Engineer: The target is GTP pyrophosphokinase from Pseudomonadota: MNLQRAIEIALEAHKGALDKGGNPYILHPLRLMLQMDSEEEMIVAILHDVVEDSEKWSFDKLHKEGFSKKIINSLRSVTKENENEDYEKFIDRSVKDKIGRKVKIADISDNLDISRLKEVTDKDILRINKYKKALEKLKL

The starting design is a 76-residue minibinder: QPSLSDALSEFILSFIRKFFKEYQENPSGLNSDSMEKLARDILKEHGEESKFPRPIVRALLAIAQKLVKFLKRFAQ

Structure prediction before any mutation:
Amino acid sequence: MNLQRAIEIALEAHKGALDKGGNPYILHPLRLMLQMDSEEEMIVAILHDVVEDSEKWSFDKLHKEGFSKKIINSLRSVTKENENEDYEKFIDRSVKDKIGRKVKIADISDNLDISRLKEVTDKDILRINKYKKALEKLKL
Amino acid sequence: QPSLSDALSEFILSFIRKFFKEYQENPSGLNSDSMEKLARDILKEHGEESKFPRPIVRALLAIAQKLVKFLKRFAQ
């Protein structure tokens, strides 16, 4: 099944990584996967940061692994094209993809859980406000 | 020495591989009790049961429970 392979890829790509609260990063995509209702949604959720965070993986390599063009397109909708892409434009792309929209709502909602932070900084407050605005757009 | 994050990744990978192997070989044998036993057996292989924080272990079991429900619906 493609879901098993997707989970293995995510575990490899995020091995040893930590989130902002110092927790194993892999717990983030796993929490997103648990909120999904289909295999395709789960695959997009578990893989959503793999291409951005891992030099080993690209959309072409994921396609060669057997993931469908639909899954790859949904992954593109939730992956920044580059570090300089305008955030509002990026969210507009996520809104247009049915699976990408659902995954991005879950992603932003998980990132808004400040209970996992040791200290809330001014940068965290700015990020929270940006995320709240994005979430409003995604839920329209 | 692997960090806690590395050790957790290895535990999850082992659990996922054994879970899918059991699903492929004997899906009717998968239930909450057998999955909890699977997780405990892997924890023993890593040395000590208390090596991982209890909330992380609970999260892993919740993941396994959802996967079983999903896969059983998929098989029907």

How does it sit?

Analyst: Every structure and outcome here is a model's prediction, untested by experiment. The binder uses helices 1 and 3. On helix 1, L8 rests on target P24, while I12, L13 and I16 cover target L11 and I7. Binder E10 and R17 form salt bridges with target K15 and E8, respectively. On helix 3, I63, K66, L67 and F70 lie across target L30, M33, L34 and M42.

Engineer: What does A39V do in binder helix 2?

Analyst: It is predicted to be tolerated, with no real gain. Neither alanine nor valine keeps in touch with the target, and the starting design remains the incumbent.

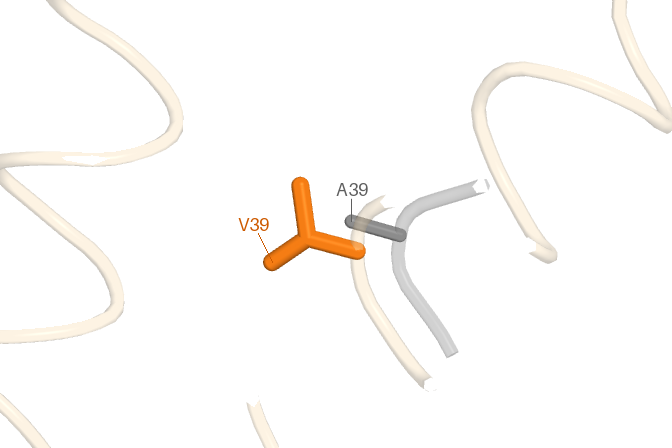
Binder A39V, with the old side chain gray and the new one orange; target residues, blue in close-ups, are too distant to appear here. In every panel, a dashed line is a polar contact in that particular model; the description keeps to bonds found in a majority of the models.

Engineer: And S5Y+R17H, in helix 1?

Analyst: That design is far less likely to bind, by the model, and cannot be placed reliably. Binder S5 sits against target G16 and L18, where tyrosine may be too bulky. Histidine, shorter than arginine and mostly neutral, probably gives up the salt bridge to target E8. Either mutation could be responsible.

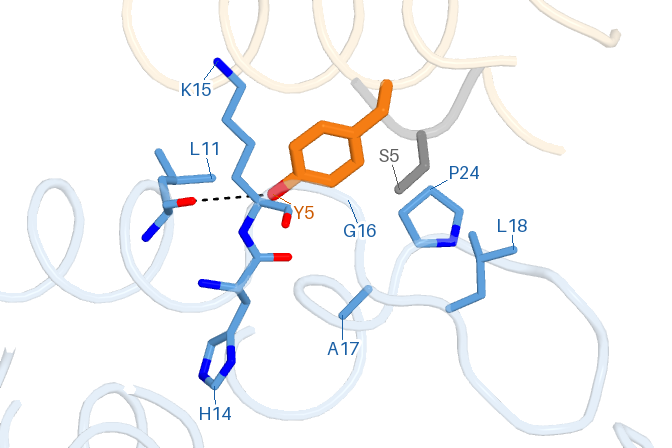
Binder S5Y, with target K15, G16, L18 and P24.

Engineer: What about E10K, on the same helix?

Analyst: The charge reversal is predicted to be damaging. Glutamate pairs with target K15, whereas lysine finds no lasting partner, plausibly because like charges repel.

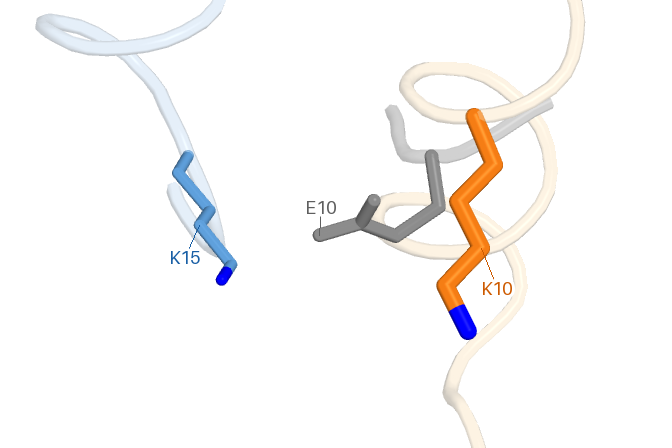
Binder E10K beside target K15.

Engineer: How does M35V+A59F fare, in helices 2 and 3?

Analyst: It is predicted to be highly advantageous and becomes the incumbent. Binder position 35 stays off the target. At 59, alanine makes no stable contact, but phenylalanine reaches target L27, L30, R31 and L34. A ring covering this leucine-rich patch is the likely explanation, though the two mutations are never separated. The gain comes even though binder E10 loses its salt bridge.

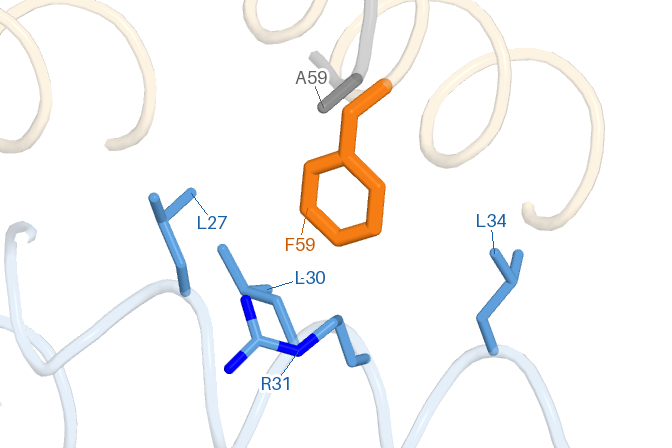
Binder A59F, with target L27, L30, R31 and L34.

Engineer: From there, what does I16H do in helix 1?

Analyst: The model makes binding far less likely. Isoleucine lies against target Q4 and I7, while the histidine design has no dependable placement. A polar ring presumably suits the hydrocarbon surface of I7 poorly.

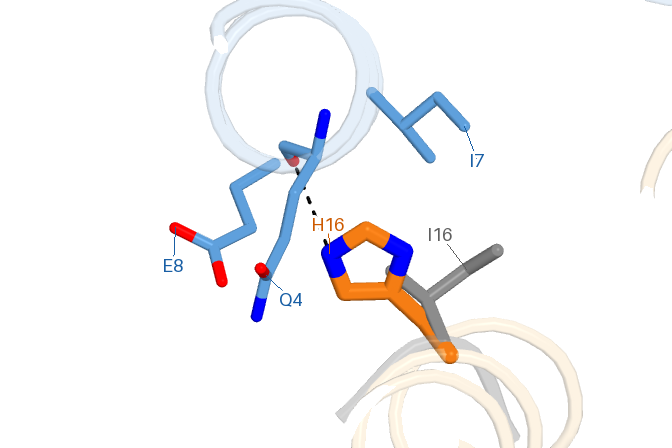
Binder I16H near target Q4, I7 and E8.

Engineer: And I16Q+F70Y, in helices 1 and 3?

Analyst: Together they are predicted to be severely damaging. Glutamine still touches target Q4 and I7, adding a hydrogen bond to the Q4 backbone. Tyrosine keeps target M42 but trades S38 and E39 for D37, with which it forms a hydrogen bond. Binder R17 also loses its salt bridge. The new bonds may not repay the cost of taking polar groups out of water, though neither mutation can be blamed alone.

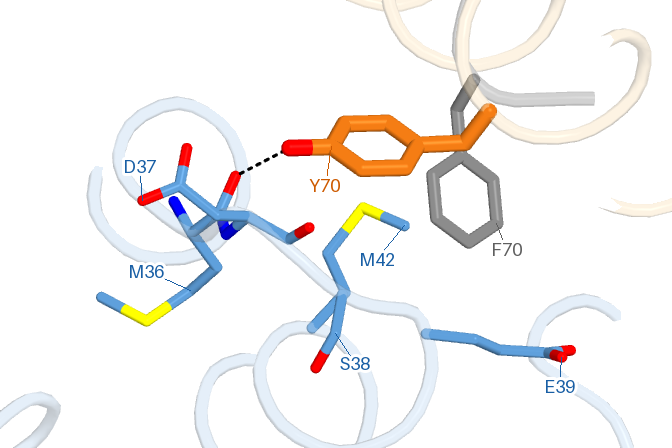
Binder F70Y, with target D37, S38, E39 and M42.

Engineer: What happens with D6I+K51P?

Analyst: By the model, binding is about as likely as before, so the incumbent stands. In helix 1, binder D6 only grazes target K15 and G16, and isoleucine settles against K15. Binder loop position 51 stays clear either way. Extra contacts near the binder's N terminus bring no evident benefit.

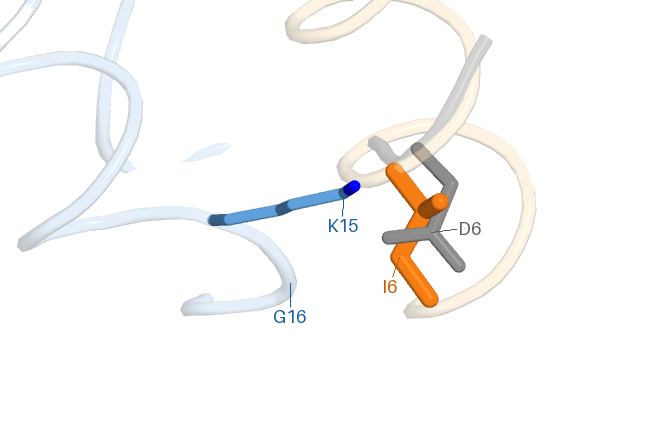
Binder D6I beside target K15 and G16.

Engineer: How about F70V, in helix 3?

Analyst: This mutation is predicted to be advantageous, and it joins M35V+A59F in the incumbent. Valine keeps target S38 and M42 and exchanges E39 for D37. Binder K66 gains a salt bridge to target D37, while binder I56 and A62 now meet target L27 and L34, respectively. A smaller nonpolar side chain may let the whole helix seat more closely.

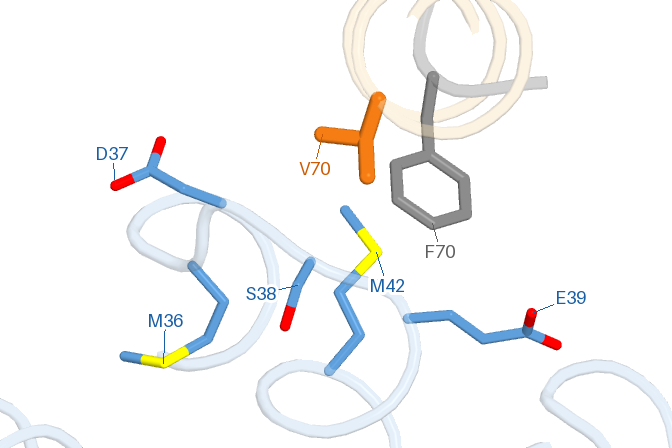
Binder F70V, with target D37, S38, E39 and M42.

Engineer: What does S5A do in helix 1?

Analyst: It is predicted to be tolerated, without displacing the incumbent. Both small side chains rest on target P24, suggesting that the serine hydroxyl is dispensable.

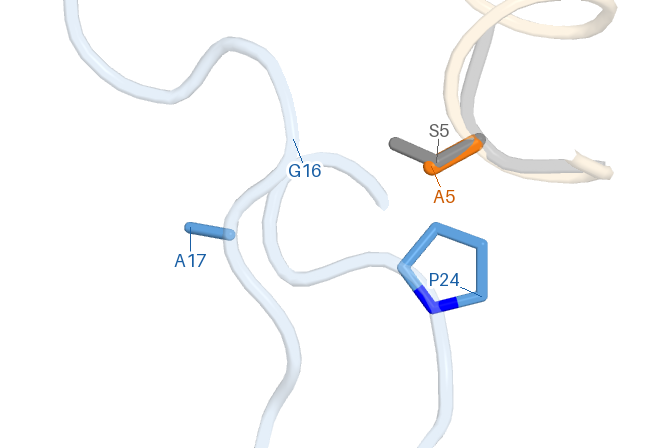
Binder S5A near target G16, A17 and P24.

Engineer: And I56V, in helix 3?

Analyst: The design becomes less likely to bind, by the model. Isoleucine reaches target L27, and valine, one carbon smaller, apparently falls short. A new hydrogen bond from binder R73 to the backbone of target D37 does not make up the difference.

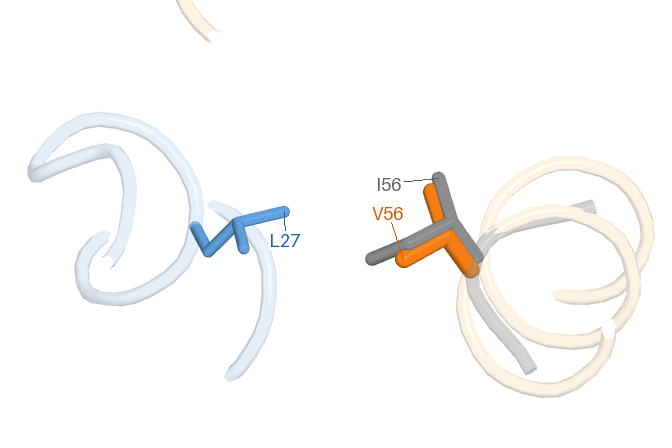
Binder I56V beside target L27.

Engineer: What about Q1G, at the binder's N terminus?

Analyst: The predicted effect is neutral, and the incumbent keeps Q1. Neither residue engages the target steadily, so there is probably little to lose.

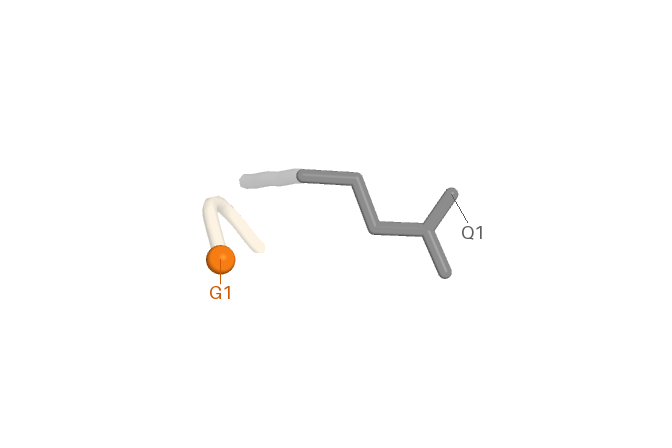
Binder Q1G, with no target residue near enough to draw.

Engineer: How does L8V fare in helix 1?

Analyst: It is predicted to be damaging. Leucine spans target P24, I26 and L27, whereas valine only brushes the latter two. Binder I56 also leaves target L27. Although other contacts appear, this nonpolar patch seems to need leucine's reach.

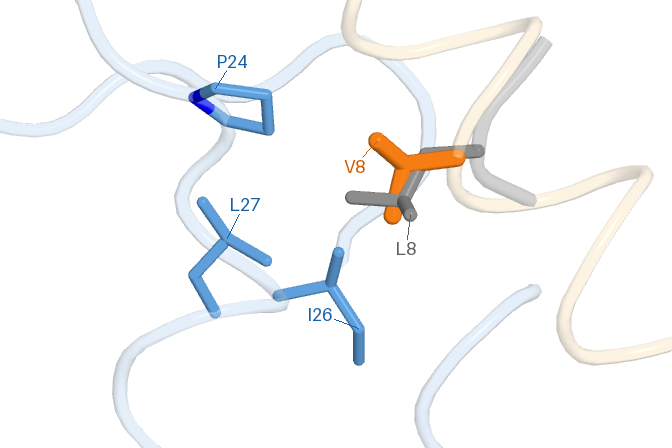
Binder L8V, with target P24, I26 and L27.

Engineer: And the round with E10D+L60V, in helices 1 and 3?

Analyst: Binding is less likely, according to the model. Aspartate restores the salt bridge to target K15 that the incumbent's E10 no longer makes, but binder L4 and I56 come away from target P24 and L27. Binder position 60 has no stable target contact in either form. Valine there might disturb the binder's own packing, but the cause is unresolved.

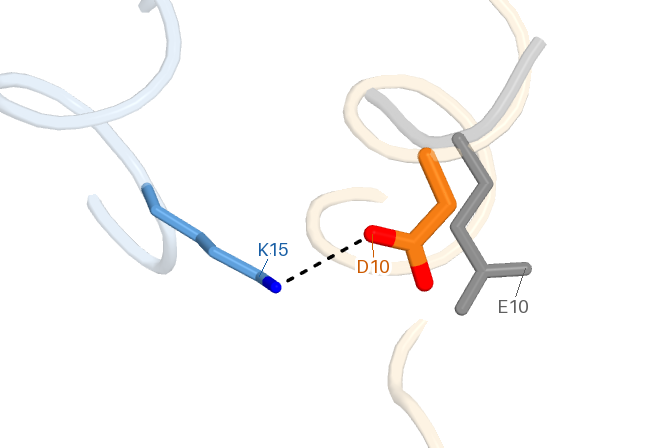
Binder E10D beside target K15.

Engineer: What comes of K21A+L61N, on those same helices?

Analyst: The pair is predicted to be damaging. Neither position holds the target before or after, so their own contacts offer no explanation. Binder L4 and L71 lose target P24 and E39, perhaps because replacing leucine with polar asparagine unsettles the fold.

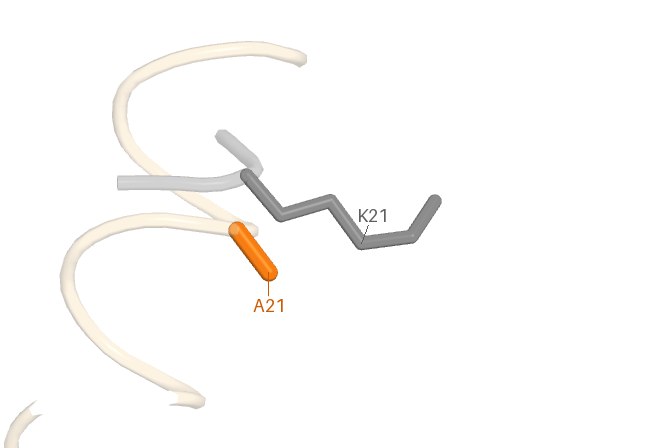
Binder K21A, with no target residue within drawing range.

Engineer: What about L4F, early in helix 1?

Analyst: The model predicts that it is tolerated, and the incumbent stays. Phenylalanine lies on target P24 as leucine does. Binder I16 picks up target Q4 while binder I56 loses target L27, with no apparent net benefit.

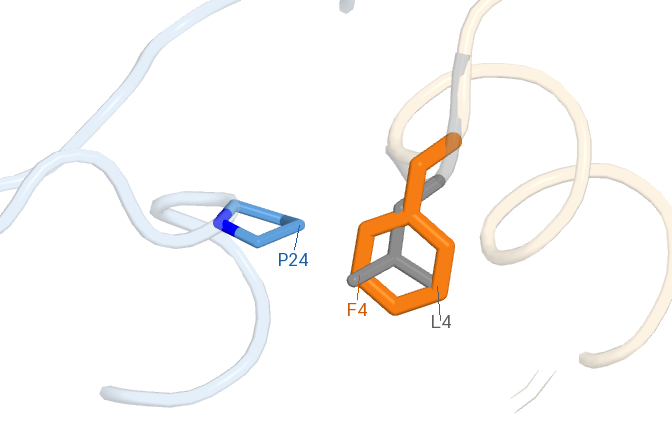
Binder L4F beside target P24.

Engineer: And L8F+L13N, both in helix 1?

Analyst: That combination is far less likely to bind, by the model. Binder F8 still meets target P24, I26 and L27, and binder N13 still meets target L11, so those contacts hardly explain the drop. The ring may crowd its patch, since binder L4 and I56 lose their hold there, or asparagine may be too polar for target L11.

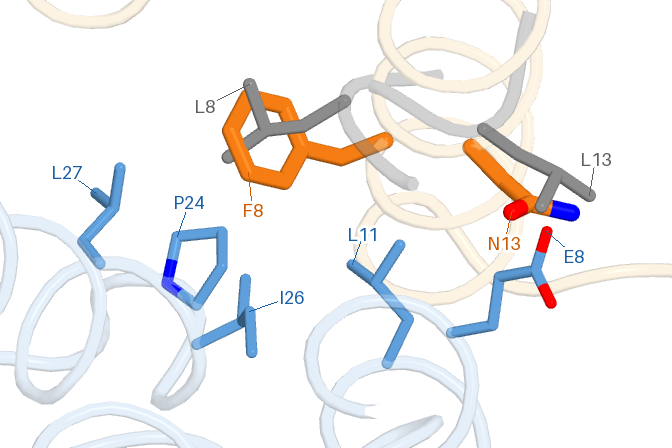
Binder L8F+L13N, with target E8, L11, P24, I26 and L27.

Engineer: Which design comes out best overall?

Analyst: The one carrying M35V+A59F+F70V, which the model finds far more likely to bind than the start: QPSLSDALSEFILSFIRKFFKEYQENPSGLNSDSVEKLARDILKEHGEESKFPRPIVRFLLAIAQKLVKVLKRFAQ

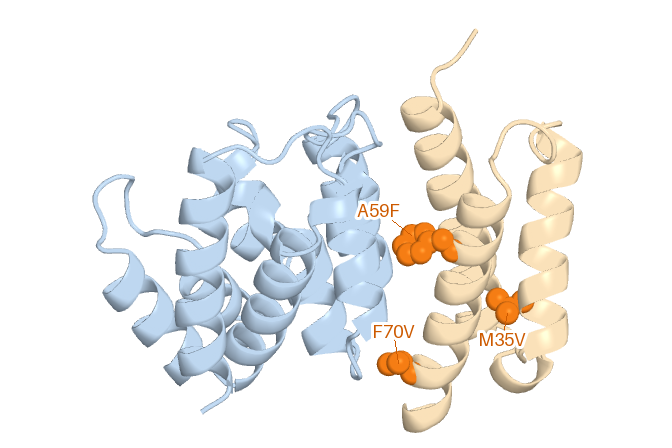
The final complex, with the target pale blue, the binder pale orange, and binder V35, F59 and V70 as orange spheres.

Engineer: So what does this target want from a binder?

Analyst: The predictions favor two helices presenting nonpolar side chains of well-matched size. On binder helix 3, that means isoleucine at 56 to reach target L27, probably an aromatic ring at 59 over target L27, L30 and L34, and compact valine at 70 beside target M42. Binder I63 and K66 support this face, though neither is varied.

On binder helix 1, they favor leucine at 8 against target P24, I26 and L27, and nonpolar residues at 16 and probably 13 against target I7 and L11. Salt bridges from binder R17 and K66 to target E8 and D37 flank the nonpolar surface.

They argue against shortening binder residues 8 or 56, putting a polar group at 16, or placing lysine at 10. Paired mutations also suggest caution with bulk at 5 or 8 and with changes to binder R17, L60 or L61. An added hydrogen bond or salt bridge does not by itself ensure better predicted binding.